This site asks a binder to satisfy opposite charges while also covering greasy side chains: arginines and glutamates lie near exposed methionine, isoleucine and tyrosine. The target is a cyclic nucleotide-binding domain-containing protein from Enterobacteriaceae, possibly just one domain of it, and the binder is an antibody Fv.

Target sequence: MFTRKLTITTEWIKLSDVPDRVFIAFRGVIEICESSSVPDDKTPLLRLENEMAIITVDALSWVRVPAESRGNITVYIL

Starting design: VH: QVQLVQSGAEVKKPGASVKVSCKASGYTFTNHGINWVRQAPGQGLEWMGEILPLVDLTYYDEKFQGRVTMTRDTSISTAYMELSRLRSDDTAVYYCARFNFLGPNRRSYWGQGTTVTVSS VL: DIQMTQSPSFLSASVGDRVTITCRASQSTDYGFAWYQQKPEKAPKRLIYKVSNLLSGVPSRFSGSGSGTEFTLTISSLQPEDFATYYCQQKFNTLYTFGQGTKLEIK

This is the structural model for those sequences.
Amino acid sequence: MFTRKLTITTEWIKLSDVPDRVFIAFRGVIEICESSSVPDDKTPLLRLENEMAIITVDALSWVRVPAESRGNITVYIL
Amino acid sequence: QVQLVQSGAEVKKPGASVKVSCKASGYTFTNHGINWVRQAPGQGLEWMGEILPLVDLTYYDEKFQGRVTMTRDTSISTAYMELSRLRSDDTAVYYCARFNFLGPNRRSYWGQGTTVTVSS
Amino acid sequence: DIQMTQSPSFLSASVGDRVTITCRASQSTDYGFAWYQQKPEKAPKRLIYKVSNLLSGVPSRFSGSGSGTEFTLTISSLQPEDFATYYCQQKFNTLYTFGQGTKLEIK
Repeated sequence: MFTRKLTITTEWIKLSDVPDRVFIAFRGVIEICESSSVPDDKTPLLRLENEMAIITVDALSWVRVPAESRGNITVYIL
Repeated sequence: QVQLVQSGAEVKKPGASVKVSCKASGYTFTNHGINWVRQAPGQGLEWMGEILPLVDLTYYDEKFQGRVTMTRDTSISTAYMELSRLRSDDTAVYYCARFNFLGPNRRSYWGQGTTVTVSS
Repeated sequence: DIQMTQSPSFLSASVGDRVTITCRASQSTDYGFAWYQQKPEKAPKRLIYKVSNLLSGVPSRFSGSGSGTEFTLTISSLQPEDFATYYCQQKFNTLYTFGQGTKLEIK
């Protein structure tokens, strides 16, 4: 299986430019939302906190660490 | 019940290698890292490294970089720590542990320890 | 590199005493700070997580405090079962560090 790494910061970053569902694995606290454009402070989001988790995301998914976070997180795209 | 069960005591000669196993039960093995910590007789706890079983990613303390290898077999929920080129000062009890610094469960879980004795 | 300096390394005290153990870190933690108790020939047991939160089953005579780079563990009235070695632990990024330990013995 080909695995890609992505370092996420407090800035929103788009997980996938393709319409297909992807799997991501992470450790830490992340925020995820769906948006056709860069999310703003009114865009609904989901906050996840895990020692290690794998989740599925669709196209238009954006991810960041919370604004109060003390560090970056590496996510793994499968 | 979360449980970590380690392999038995080992006696080794200097220059040999040792591989300690840690079988996990009572939780989803890939949801947590497995840490390895050693303790020489009369000494403190010394973190050696961590493996993240889901992604097979390892982090080692620089003291052990180059001598330690941490692996896992997810099909049997087992982690391994191998230490090579053993010296007498590697004589210690070796623990595997699940620390839990995130999420709702903040208990740490430890194996029973594996005594490794290195003597000529 | 994170360095954890724990003091004192050795402490002799009597039942009923108030004892304080200090841990200093070279950098602030990413995820939290924990305290452990270890009795002879046993694996360590976590007492406190996130600086000041007691795990269930830990007696209320134990307390933790601190922020930034300095943290303390306090036992308000020492009991016979509290004679043990105590360790602080910090996580920063991908690394964990234990203090060197404080051995608490009966006077």

All structures and outcomes here are computed, and none is confirmed by experiment. Binder residues are marked VH or VL, unmarked residues belong to the target, and numbering runs sequentially along each chain. Each variant is built on and compared with the reference, meaning the best design so far.

## Variant 1: VL S28I

Q: VL S28, in CDR-L1, only grazes R70. Is predicted binding preserved, improved or reduced following VL S28I?

A: Preserved. Isoleucine brushes R70 just as lightly, so the position probably lies too near the rim for this swap to matter. The reference stays.

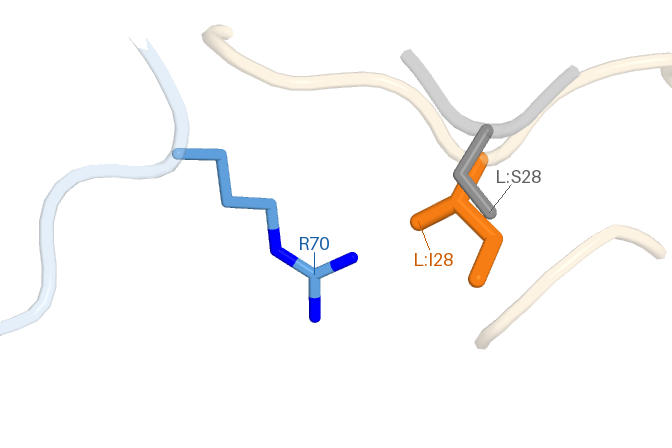
VL S28I beside R70, with the old side chain in gray, the new one in orange and the target in blue. Here and below, any dashes link polar atoms that lie close in one sampled model; a bond that most other predictions lack is treated as absent in the text.

## Variant 2: VH G103N

Q: The backbone of VH G103, in CDR-H3, hydrogen-bonds to E49. At a best estimate, does VH G103N strengthen, weaken or preserve binding?

A: Weakens it greatly, by this estimate. No reliable bound arrangement emerges, and the swap is dropped. The loop may need glycine's small size or unusual backbone angles to approach E49.

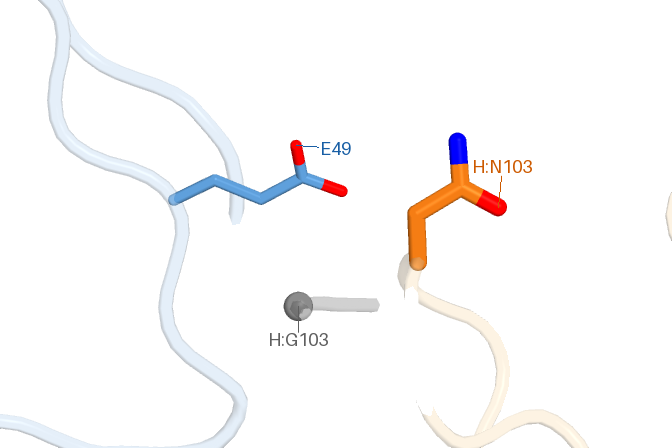
VH G103N, shown with target E49.

## Variant 3: VH L57W + VH Y59I

Q: In CDR-H2, VH L57 rests against Y76, while VH Y59 just reaches it. What is VH L57W + VH Y59I likely to do to binding?

A: Likely little or nothing. Tryptophan keeps the contact with Y76, and isoleucine makes no lasting contact with the target. Both positions may be tolerant, or the effects may cancel. Neither swap is kept.

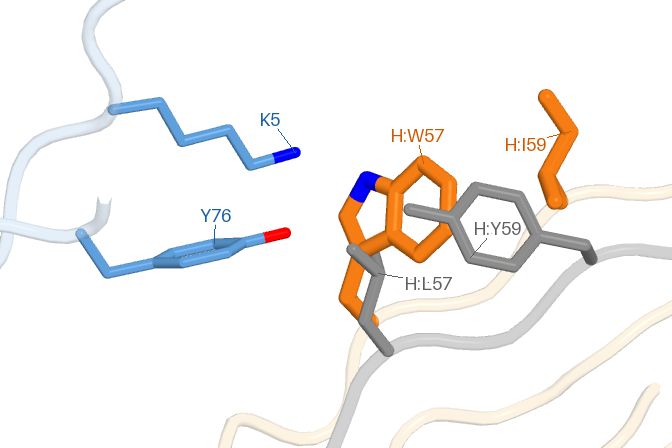
VH L57W + VH Y59I, with target K5 and Y76.

## Variant 4: VH L57V

Q: VH L57 still lies against Y76. Is predicted binding preserved, improved or reduced following VH L57V?

A: Improved, and this variant becomes the reference. Valine meets Y76 too, so the contacts do not explain the gain. Its compact, less flexible side chain may simply settle more easily there.

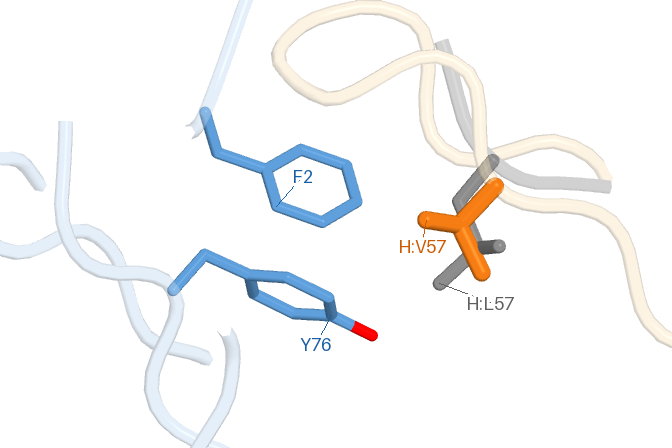
VH L57V, with target F2 and Y76.

## Variant 5: VH F99H + VH L102A

Q: In CDR-H3, VH F99 skims E51. VH L102 nestles against G28, E49, N50 and E51, and its backbone hydrogen-bonds to E51. Would you estimate that VH F99H + VH L102A strengthens, weakens or preserves binding?

A: Weakens it severely, by this estimate. The complex becomes uncertain, and both swaps are discarded. Trimming a well-embedded leucine to a methyl group is a plausible cause, but neither swap is tested alone.

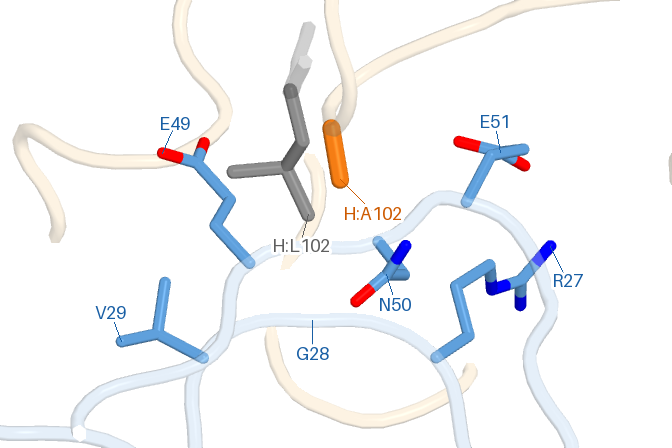
The VH L102A swap, with target R27, G28, V29, E49, N50 and E51.

## Variant 6: VH G103H

Q: VH G103 holds E49 through a backbone hydrogen bond. What is VH G103H likely to do to binding?

A: Likely diminish it sharply. As with asparagine, the binder cannot be placed with confidence. Two different side chains faring alike suggests that the loop lacks the room or geometry for one. Glycine stays.

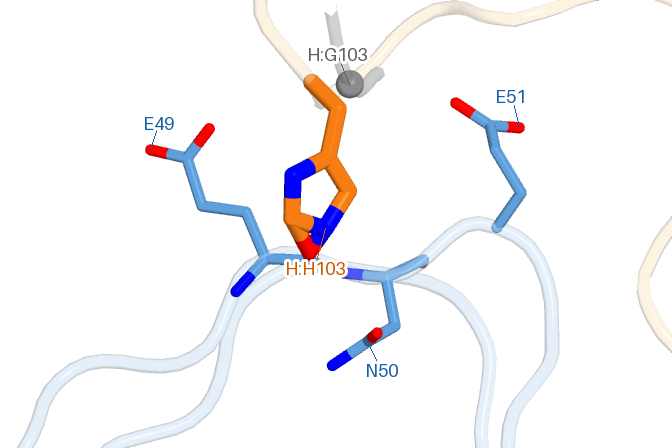
VH G103H, with target E49, N50 and E51.

## Variant 7: VH E50D

Q: VH E50, in CDR-H2, forms a salt bridge with R27. Is predicted binding preserved, improved or reduced following VH E50D?

A: Reduced by a wide margin, with no dependable model of the complex. Aspartate keeps the charge but is one methylene shorter, so the salt bridge probably depends on reach. The reference keeps glutamate.

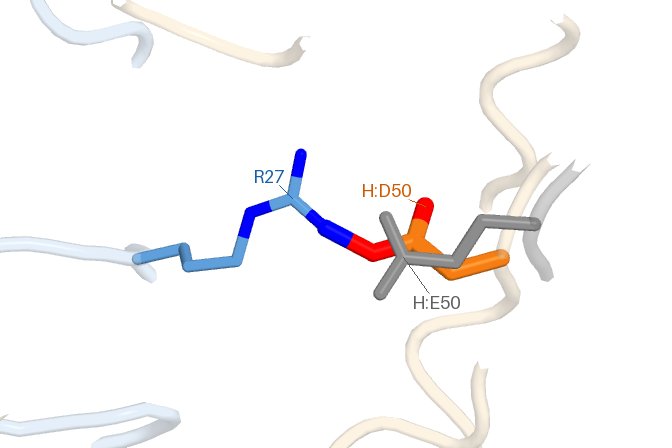
VH E50D, with target R27.

## Variant 8: VH L54I

Q: VH L54, in CDR-H2, sits against the target's M52 and I54. What is your best estimate: does VH L54I strengthen, weaken or preserve binding?

A: Weakens it, by this estimate. Isoleucine touches the same residues, so the contacts alone give no reason. Branching closer to the backbone may fit this hydrophobic patch less well. Leucine stays.

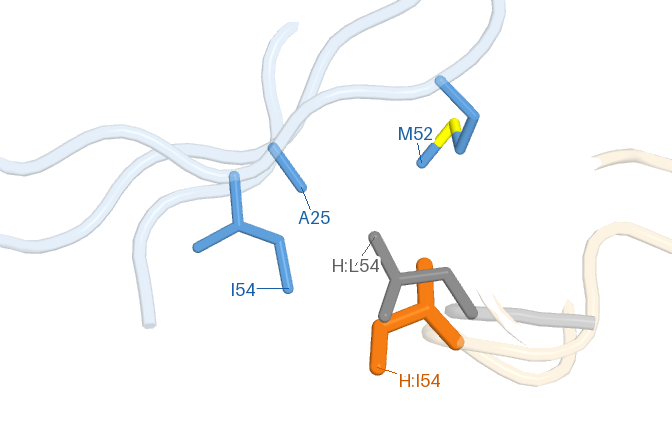
VH L54I, with target A25, M52 and I54.

## Variant 9: VL T94D

Q: VL T94, in CDR-L3, has no consistent contact with the target. What is VL T94D likely to do to binding?

A: Likely enhance it. Aspartate forms a salt bridge with R27, which probably explains the gain, and may also offset the positive charge of VL K91 near that arginine. Elsewhere, VH L52 now meets Y76, VH V57 meets K5, and VL N93 hydrogen-bonds to the backbone of N72. This variant becomes the reference.

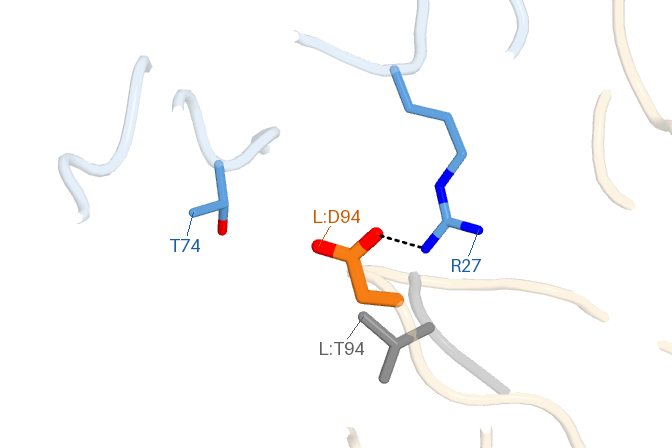
VL T94D, with target R27 and T74.

## Variant 10: VH V55N

Q: VH V55, in CDR-H2, leans on Y76. Is predicted binding preserved, improved or reduced following VH V55N?

A: Reduced heavily, and the binder's placement becomes uncertain. A polar amide in this greasy spot would plausibly shed water without finding replacement hydrogen bonds. The swap is dropped.

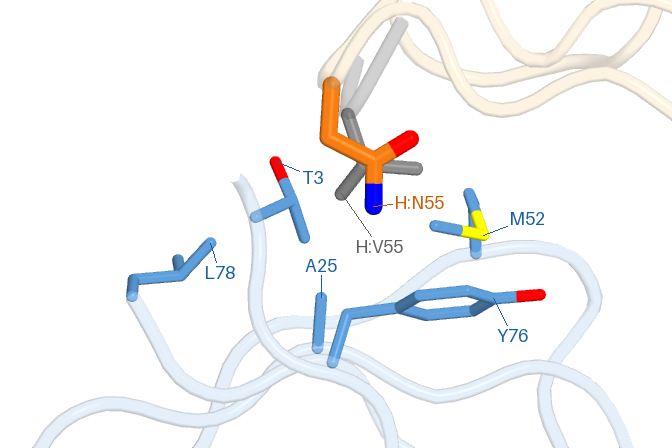
VH V55N laid onto the earlier design's pose, with target T3, A25, M52, Y76 and L78.

## Variant 11: VH Y59F + VL T29D

Q: In the current reference, VH Y59 hydrogen-bonds to Y76, and VL T29 in CDR-L1 grazes R70. Would you estimate that VH Y59F + VL T29D strengthens, weakens or preserves binding?

A: Strengthens it, by this estimate, and both swaps enter the reference. Phenylalanine gives up the hydrogen bond and only brushes R27 and Y76, while aspartate remains in slight contact with R70. VH G103 regains its backbone bond to E49, but VH L52 loses Y76 and VH V57 loses K5. A negative charge near R70 may help, though the contacts offer no clear explanation and neither swap can be credited alone.

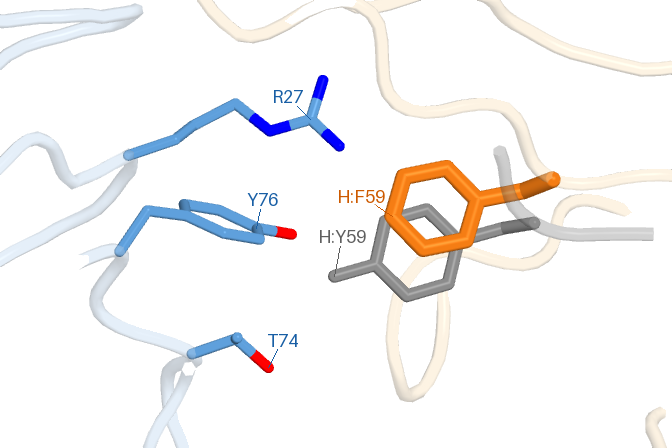
The VH Y59F swap, with target R27, T74 and Y76.

## Variant 12: VH L54W

Q: VH L54 covers the target's M52 and I54. What is VH L54W likely to do to binding?

A: Likely diminish it greatly. Tryptophan keeps target I54 but loses M52. The bond from VH G103 to E49 also goes, although VL F92 picks up G71. The bulky ring probably fits poorly and shifts the interface. The reference is unchanged.

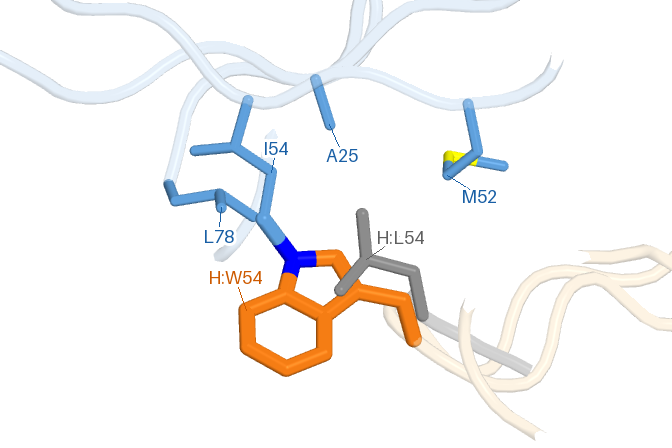
VH L54W, with target A25, M52, I54 and L78.

## Variant 13: VH N31Y

Q: VH N31, in CDR-H1, makes only glancing contact with E51 and M52 in the reference. Is predicted binding preserved, improved or reduced following VH N31Y?

A: Preserved. Tyrosine touches the same residues just as lightly, while VL F92 gains contact with G71 and VH G103 loses its bond to E49. The ring seems to find little to cover, and the swap is not kept.

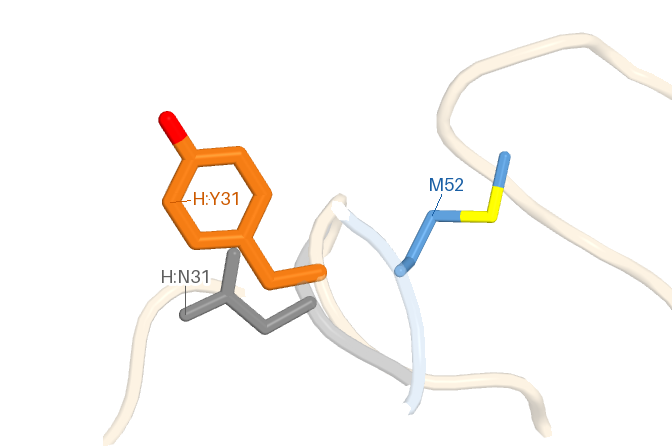
VH N31Y, with target M52.

## Variant 14: VH L102F

Q: VH L102 lies against G28, E49, N50 and E51, with a backbone hydrogen bond to E51. At a best estimate, does VH L102F strengthen, weaken or preserve binding?

A: Strengthens it, by this estimate. Phenylalanine retains those contacts and extends to R27 and V29. Elsewhere, VH L52 meets Y76, VH V55 meets F2, and VL F92 meets G71. The broad ring probably fills this space more completely than leucine does. This variant becomes the reference.

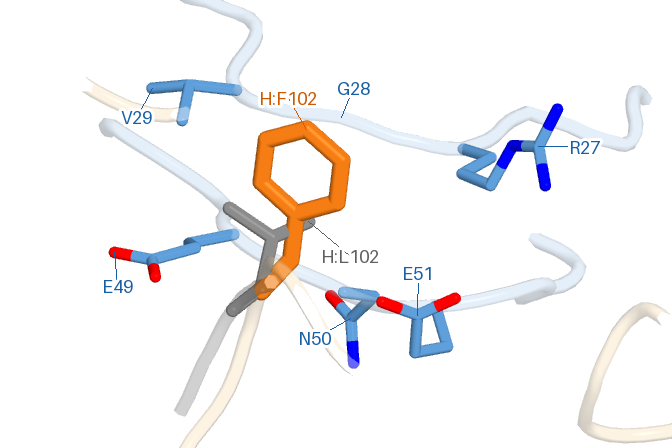
VH L102F, with target R27, G28, V29, E49, N50 and E51.

## Variant 15: VL D94R

Q: VL D94 is paired with R27 in a salt bridge. What is VL D94R likely to do to binding?

A: Likely diminish it drastically, and no trustworthy complex is predicted. Reversing the charge presumably trades attraction for repulsion at R27, which already has VL K91 nearby. The added bulk may also hurt. Aspartate stays.

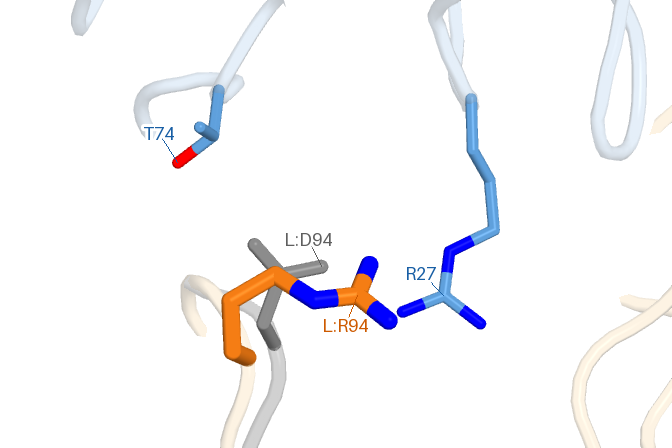
VL D94R laid onto the earlier design's pose, with target R27 and T74.

## Variant 16: VH F102L + VL D94Y

Q: VH F102 spans R27 to V29 and E49 to E51, while VL D94 pairs with R27. Is predicted binding preserved, improved or reduced following VH F102L + VL D94Y?

A: Reduced. Leucine keeps the backbone bond to E51 but no longer reaches R27 or V29. Tyrosine exchanges the salt bridge for hydrogen bonds to T74, including its backbone. VH L52 also loses Y76, VH V55 loses M52, and VL Y31 loses V29. Each swap removes a previously favored residue, so both may contribute, but their shares are unknown. Neither is kept.

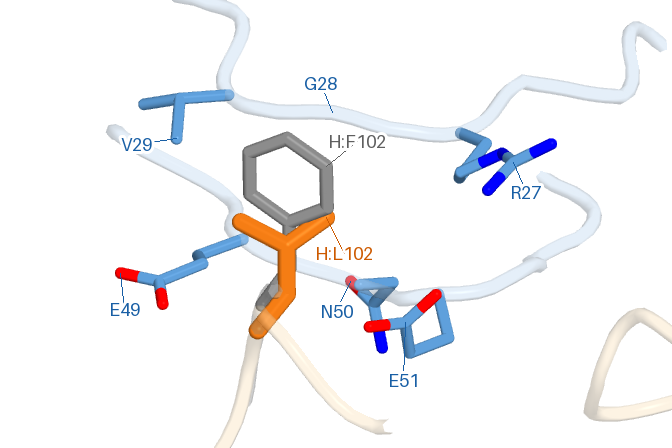
The VH F102L swap, with target R27, G28, V29, E49, N50 and E51.

## What this target wants

The best design overall is variant 14, which carries VH L57V + VH Y59F + VH L102F + VL T29D + VL T94D. Its interface is modelled with confidence, and its predicted binding is far better than that of the start.

Final design: VH: QVQLVQSGAEVKKPGASVKVSCKASGYTFTNHGINWVRQAPGQGLEWMGEILPLVDVTFYDEKFQGRVTMTRDTSISTAYMELSRLRSDDTAVYYCARFNFFGPNRRSYWGQGTTVTVSS VL: DIQMTQSPSFLSASVGDRVTITCRASQSDDYGFAWYQQKPEKAPKRLIYKVSNLLSGVPSRFSGSGSGTEFTLTISSLQPEDFATYYCQQKFNDLYTFGQGTKLEIK

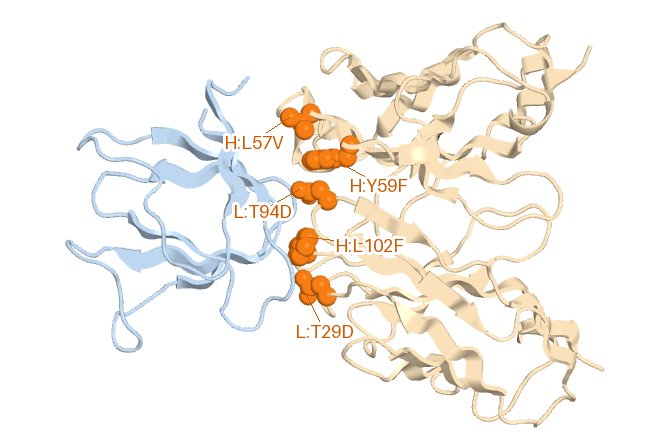
The whole final complex, with the target in pale blue, the binder in pale orange and the side chains that differ from the start as orange spheres.

In CDR-H3, the predictions favor phenylalanine at VH 102 and glycine at VH 103, in a loop whose backbone hydrogen-bonds to E49 and E51. VH R106 adds a salt bridge to E49, though no variant tests it. Around R27, they favor acidic partners from both chains: glutamate at VH 50 and aspartate at VL 94.

Over the hydrophobic surface of target F2, M52, I54 and Y76, they favor modest aliphatic side chains in CDR-H2: leucine at VH 54 and valine at VH 55 and VH 57. VH F59 and VL D29 are supported only as a pair, while VL 28 and VH 31 appear indifferent to the swaps tried.

The predictions argue against adding a side chain at VH 103, shortening the acid at VH 50, placing a positive charge at VL 94, making VH 55 polar, or introducing early branching or a bulky ring at VH 54.